Side-chain replacements in a minibinder for a viral head-to-tail stopper

The target was the head-to-tail stopper from an unclassified Emalynvirus.

Target sequence: MSEQTRVQVQFQAWVNGEWQKVGRRTWLERSMIPPVGDQIIITRGVKRNDPTRPGQPKPIVQEDFQYVVKERIWSLMNASSYGVIIVVEEATQ

Starting binder: QEYYDGEDAEPNLSPEEKIQSKLMNAYFDEFEKYRTMAAYASPEEAQILYKEAEIEAMKKMLKILGLQ

Folding the sequences together gives this model.
Amino acid sequence: MSEQTRVQVQFQAWVNGEWQKVGRRTWLERSMIPPVGDQIIITRGVKRNDPTRPGQPKPIVQEDFQYVVKERIWSLMNASSYGVIIVVEEATQ
Amino acid sequence: QEYYDGEDAEPNLSPEEKIQSKLMNAYFDEFEKYRTMAAYASPEEAQILYKEAEIEAMKKMLKILGLQ
């Protein structure tokens, strides 16, 4: 039985005039790479006020953000390395 | 809004997968930088920028493999 190769994934979005990494790079089985048009949730760290600790530096908390897959850019830089950039946009309501 | 996503995921990787991960990270790093520059460039300049991105990624990959 052939083993399905895991693919390293980087999410990107156009933010503030540049392409920026969204979330952490991760490894997904090739069959799990979301197709264009899918909505996905990416957990991201954000600084939020903590009302129980006024005047302290804001803590980083993890929050879920919704994105739509707009494009997939596959890397074939060498025969043994596969990666994909998944271009996303924030889901608009 | 600023985001603080932390370190990339590092699943239980074989020694070969660890090398592949470093090579692919070099590709991701160079491509992200040059993609932004290409967005402001003419189509002809953008082609040059993508070629430069491949060259710079290749240089980093060769260094990782101990060939430079």
């Amino acid at each position: 039985m052939s083993e399905q190769t895991r693919v390293q994934v980087q999410f990107q979005a156009w933010v503030n005039g540049e392409w920026q990494k969204v979330g952490r790079r991760t490894w997904l089985e090739r069959s799990m790479i979301p197709p264009v048009g899918d909505q996905i949730i990416i957990t991201r760290g954000v600084k939020r006020n903590d009302p129980t600790r006024p005047g302290q530096p804001k803590p980083i908390v993890q929050e879920d953000f919704q994105y739509v897959v707009k494009e997939r850019i596959w890397s074939l830089m060498n025969a043994s390395s596969y990666g994909v950039i998944i271009v996303v946009e924030e889901a608009t309501q | 809004q600023e985001y603080y996503d932390g370190e990339d995921a590092e699943p239980n990787l074989s020694p070969e997968e660890k090398i592949q991960s470093k090579l692919m990270n070099a590709y991701f790093d160079e491509f992200e930088k040059y993609r932004t520059m290409a967005a402001y460039a003419s189509p002809e300049e953008a082609q040059i920028l993508y070629k430069e991105a491949e060259i710079e990624a290749m240089k980093k990959m060769l260094k990782i493999l101990g060939l430079q």

All structures and binding outcomes were computed predictions, not laboratory measurements.

1. The first mutant was E2→D/L13→K. In the starting binder, E2 grazed target G45 and V46, and L13 lay against target W27. Predicted affinity decreased, so the start remained the current lead. D2 behaved like E2, but K13 found no lasting partner, suggesting that lost hydrophobic contact with the tryptophan contributed.

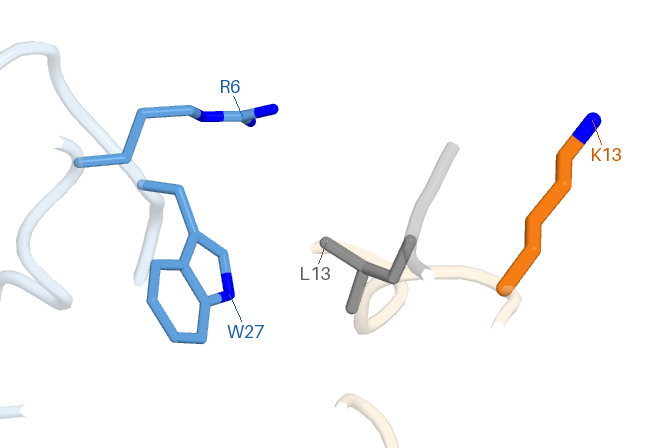
L13→K near target R6 and W27, with the old side chain gray, the new one orange and target residues blue. The close-ups each come from a single predicted structure, whose polar contacts are dashed; only those that persist from model to model count as bonds in the text.

2. E17→V/R35→K altered the binder's first helix. E17 had formed a salt bridge with target R6, while R35 had paired with target E71, hydrogen-bonded to Q12 and rested on W19. This mutant was predicted to bind far worse. It could not be placed reliably, so disrupted charge pairing was only a possible cause.

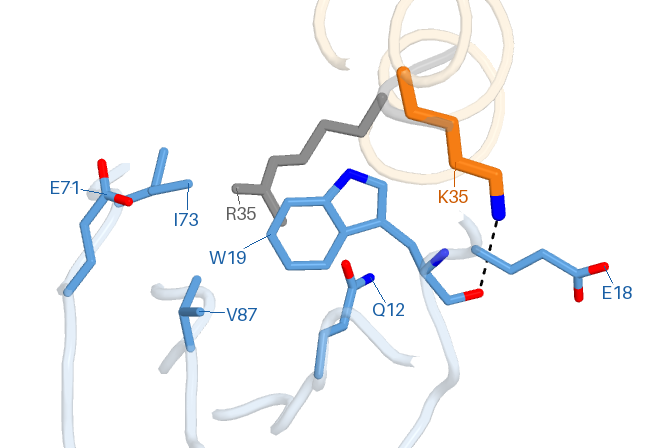
R35→K near target Q12, W19 and E71.

3. Y4→V/Y40→T replaced two tyrosines. Y4 had lain along target G45, V46, K47 and I60, and Y40 had touched target W14 and G17. The calculation disfavored the pair. V4 kept a backbone hydrogen bond to target G45 but lost V46, and T40 disengaged. The shorter side chains probably covered too little surface.

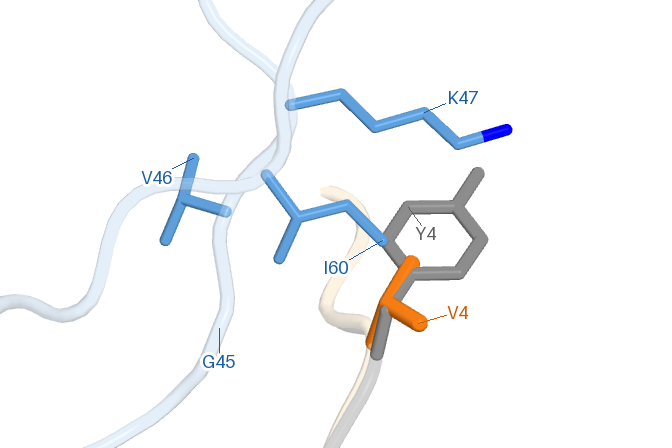
Y4→V near target G45, V46, K47 and I60.

4. Next came N12→E/T36→F. The N12 backbone had hydrogen-bonded to target R6, and T36 had touched target E18 and bonded to the W19 backbone. Predicted affinity decreased sharply, and no dependable complex emerged. Phenylalanine is bulky and lacks threonine's hydroxyl, which may have mattered, although neither replacement was tested alone.

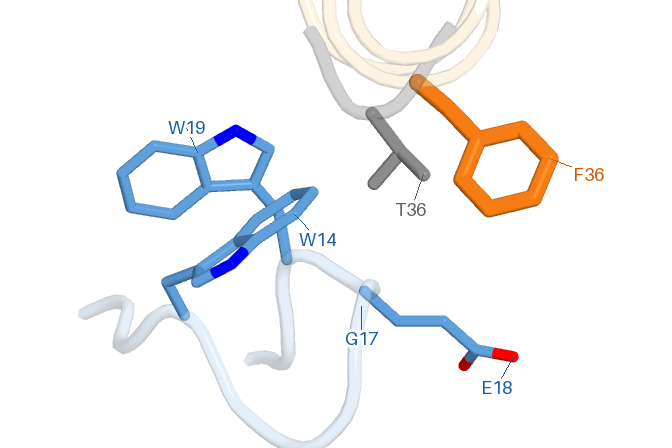
T36→F near target W14, E18 and W19.

5. P11→Q/E32→F changed a proline resting on target W27 and a glutamate that touched target Q20 and hydrogen-bonded to the K21 backbone. Predicted binding was essentially unchanged, and the current lead was retained. F32 spread over target Q12, W19, Q20 and K21, but Q11 made no persistent contact and salt bridges to target K21 and E71 disappeared. Gains and losses may have cancelled.

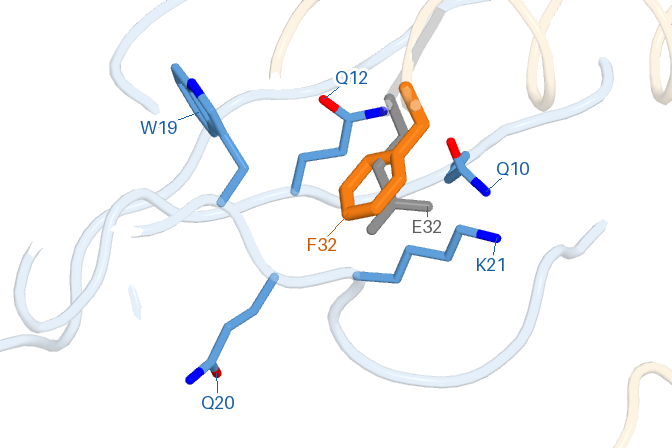
E32→F near target Q12, W19, Q20 and K21.

6. D5→Y/P11→A modified the binder's N-terminal loop. D5 had paired with target R44 and hydrogen-bonded to the G23 and G45 backbones, while P11 had met target W27. The replacements were expected to hurt greatly. The modelled arrangement was too uncertain to interpret, but losing the compact carboxylate at position 5 was a plausible cause.

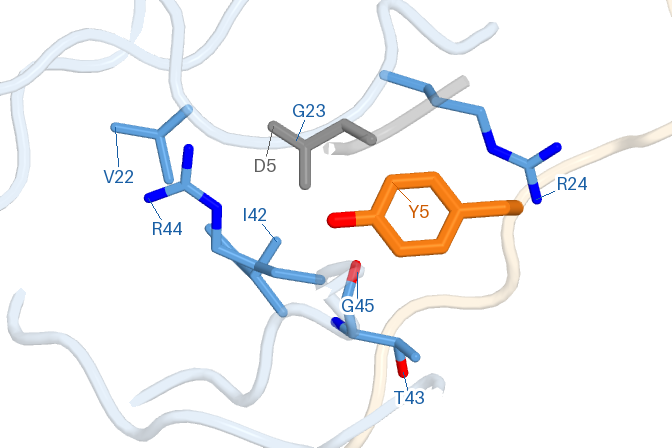
D5→Y, superimposed on the earlier design's pose, near target G23, R44 and G45.

7. In E17→L/Y27→H, the old glutamate had paired with target R6 and the tyrosine had covered target S75 and M77. The mutant was predicted to bind worse. L17 had no stable partner, and H27 hydrogen-bonded to S75 but left M77. New packing by binder L23 and F28 apparently failed to offset these losses.

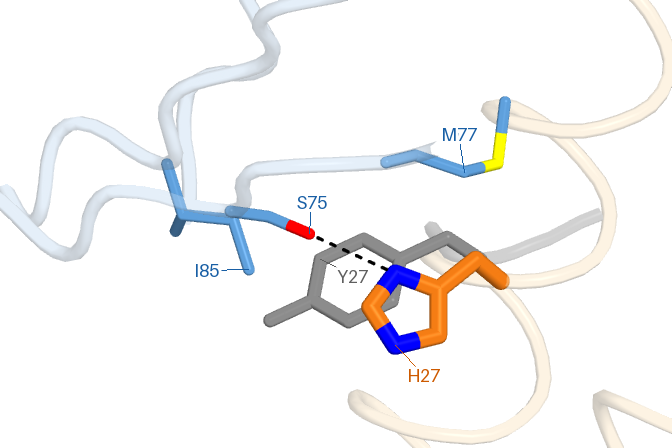
Y27→H near target S75 and M77.

8. Y3→F/E7→K involved a ring lying against target R44, V46 and F65 and a glutamate that only brushed target R24. Predicted affinity held about level, and the mutant was not adopted. F3 kept the same neighbors, and K7 made a backbone hydrogen bond to R24. The tyrosine hydroxyl therefore seemed dispensable.

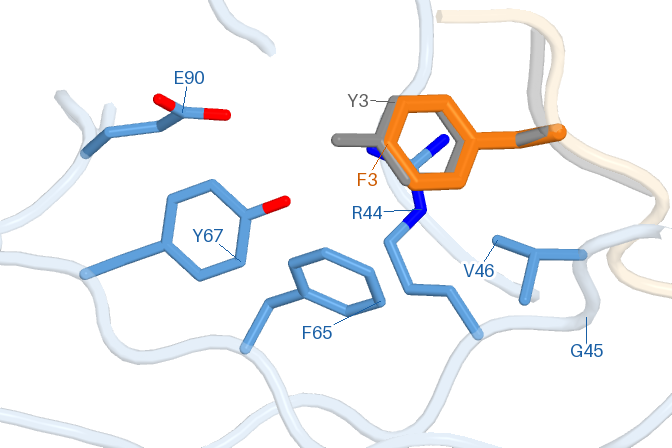
Y3→F near target R44, V46 and F65.

9. S21→T/E32→M fell in the first helix. S21 had hydrogen-bonded to target Q8 and touched W27, and E32 had engaged target Q20 and K21. Predicted affinity increased, and this mutant became the current lead. T21 hydrogen-bonded to target W27, while M32 settled against target Q12, W19 and Q20. Flexible, nonpolar methionine may have suited the surface around W19, though either replacement could have supplied the gain.

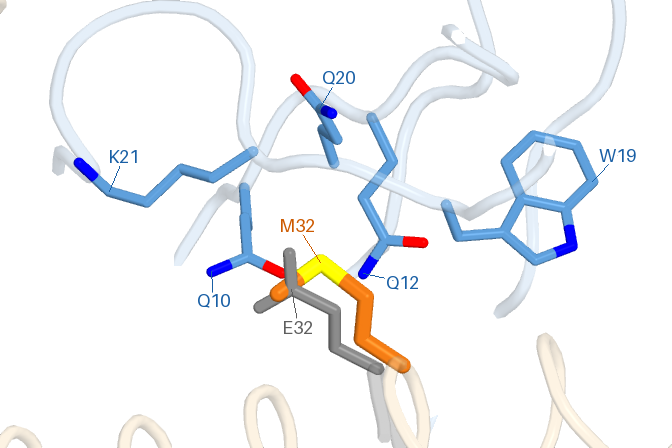
E32→M near target Q12, W19 and Q20.

10. A9→D/P11→K put charges into the loop. In the current lead, A9 only skimmed target R24 and R25, and P11 no longer held a contact. The calculation disfavored this mutant. Neither new residue engaged the target, but binder T21 switched its hydrogen bond from target W27 to Q8, and binder F28 left target Q10. The cost may have been indirect.

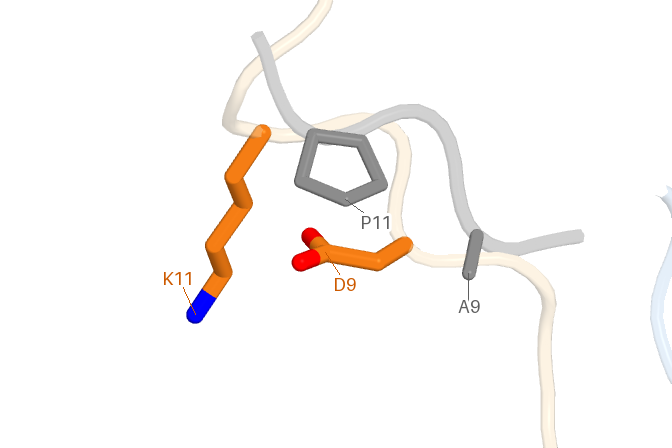
A9→D/P11→K, with the old binder superimposed on the new pose and no target residue close enough to draw.

11. R35→F/T36→F introduced adjacent rings. R35 had rested on target W19 and paired with E71, while T36 had touched target W14 and E18 and bonded to the W19 backbone. Binding was predicted to be much worse, with no trustworthy placement of the binder. Despite its tryptophans, this patch seemed to need polar partners.

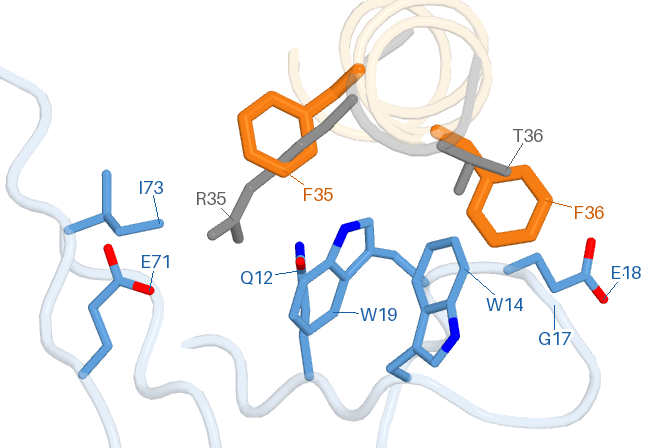
R35→F/T36→F, superimposed on the earlier design's pose, near target W14, E18, W19 and E71.

12. Before the replacements E7→P/M61→Q, E7 had a backbone hydrogen bond to target R24, and M61, in the second helix, scarcely reached target M77. The calculation favored the mutant, which became the current lead. Both contacts persisted, while binder A9 regained a backbone bond to target R25 and touched T26, and binder F28 reached target V9. Proline may have stiffened the loop in a useful shape, but its effect was not separated from that of Q61.

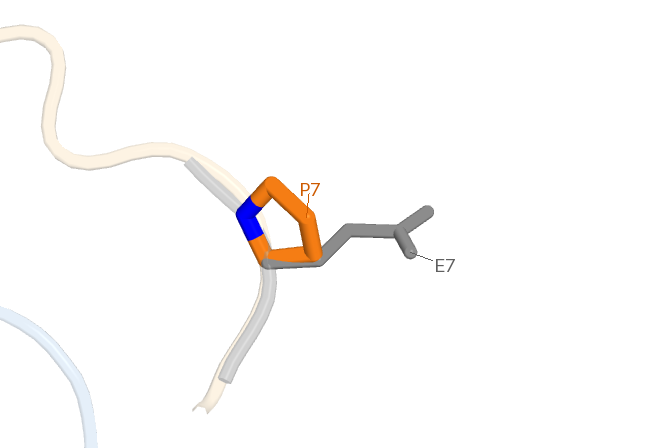
E7→P, with no target residue close enough to draw.

13. D8→P/M24→A spanned loop and helix. D8 had formed salt bridges with target K21 and R25 and bonded to the R25 backbone, and M24 had nestled among target Q8, M77, Y82 and G83. Predicted affinity decreased. P8 merely touched R25 and A24 reached only Q8, so lost charge pairing and reduced packing were both likely contributors.

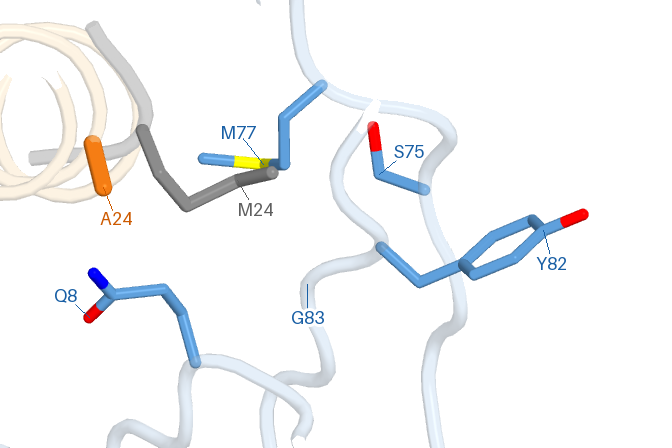
M24→A near target Q8, M77, Y82 and G83.

14. F28→L/R35→N changed a ring that covered target Q8, V9, Q10, V84 and I85 and the arginine that met target W19 and E71. The pair was expected to hurt binding. L28 touched target Q10, R25 and I85, while N35 kept W19 without the salt bridge. Leucine probably covered the strands less fully, and asparagine lacked arginine's charge and reach.

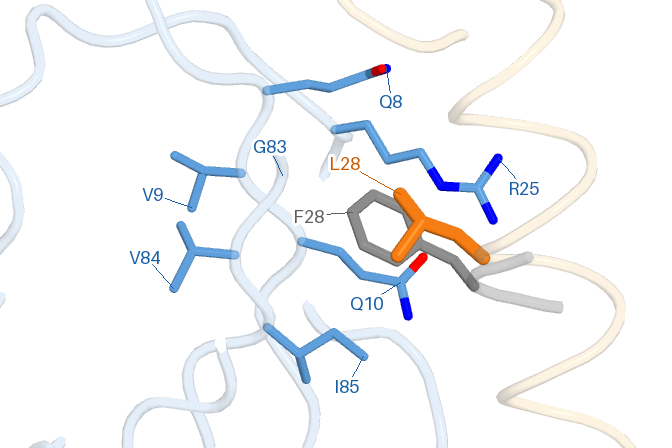
F28→L near target Q8, V9, Q10, R25, V84 and I85.

15. With L23→E/M32→G, the binder exchanged a leucine lying on target M77 and a methionine spanning target Q12, W19, Q20 and K21. Predicted affinity decreased steeply. E23 only grazed target N78, S80 and S81, and G32 lost contact. Removing nonpolar packing was the likely cost, and glycine may also have loosened the helix.

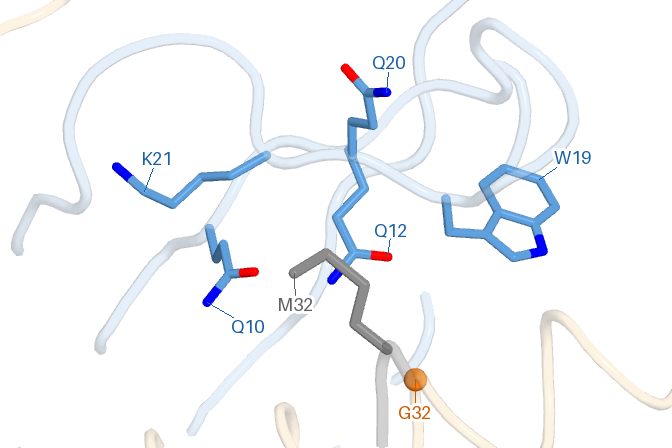
M32→G near target Q12, W19, Q20 and K21.

16. Q47→I/K59→E altered second-helix residues that had no sustained contact with the target. The mutant was predicted to bind better and became the current lead. Neither new side chain engaged the target, although binder F28 gained packing against target R25. The contacts did not readily explain the improvement.

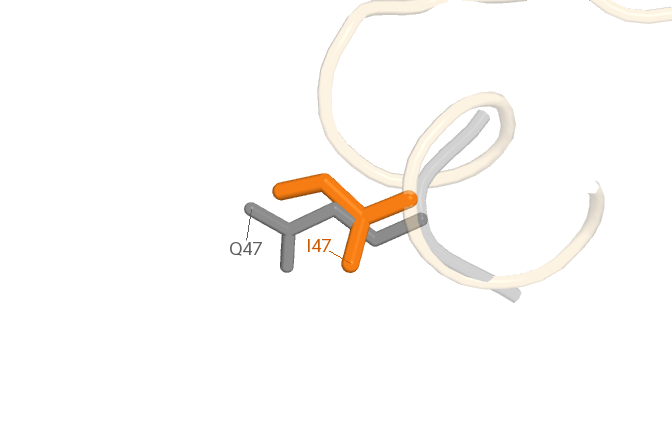
Q47→I, with no target residue close enough to draw.

The best design overall carried E7→P/S21→T/E32→M/Q47→I/K59→E/M61→Q. It was predicted to bind far better than the start, and its interface was modelled with confidence.

Final binder: QEYYDGPDAEPNLSPEEKIQTKLMNAYFDEFMKYRTMAAYASPEEAIILYKEAEIEAMEKQLKILGLQ

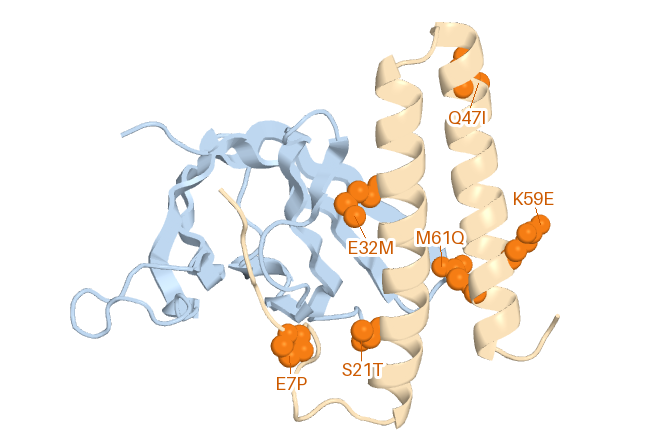
The final complex, with the target pale blue, the binder pale orange and side chains that differ from the start as orange spheres.

The predictions favored a binder that met this target with both a loop and a helix. In the loop, they favored aromatic rings at positions 3 and 4 and aspartates at 5 and 8, facing target R44, K21 and R25. They also favored leucine at 13 against target W27 and glutamate at 17 opposite target R6. Along the helix, the preferred design placed sizable nonpolar or aromatic side chains at 23, 24, 27, 28 and 32 over the target's strands. Threonine at 21 and 36 supplied hydrogen bonds, arginine at 35 paired with target E71, and tyrosine at 40 met target W14.

Mutants that shrank the packing residues, removed the charge pairs or put phenylalanine at 36 were disfavored, whereas proline at 7 and changes in the second helix accompanied predicted gains. Because replacements always came in pairs, each single-position preference remained an inference.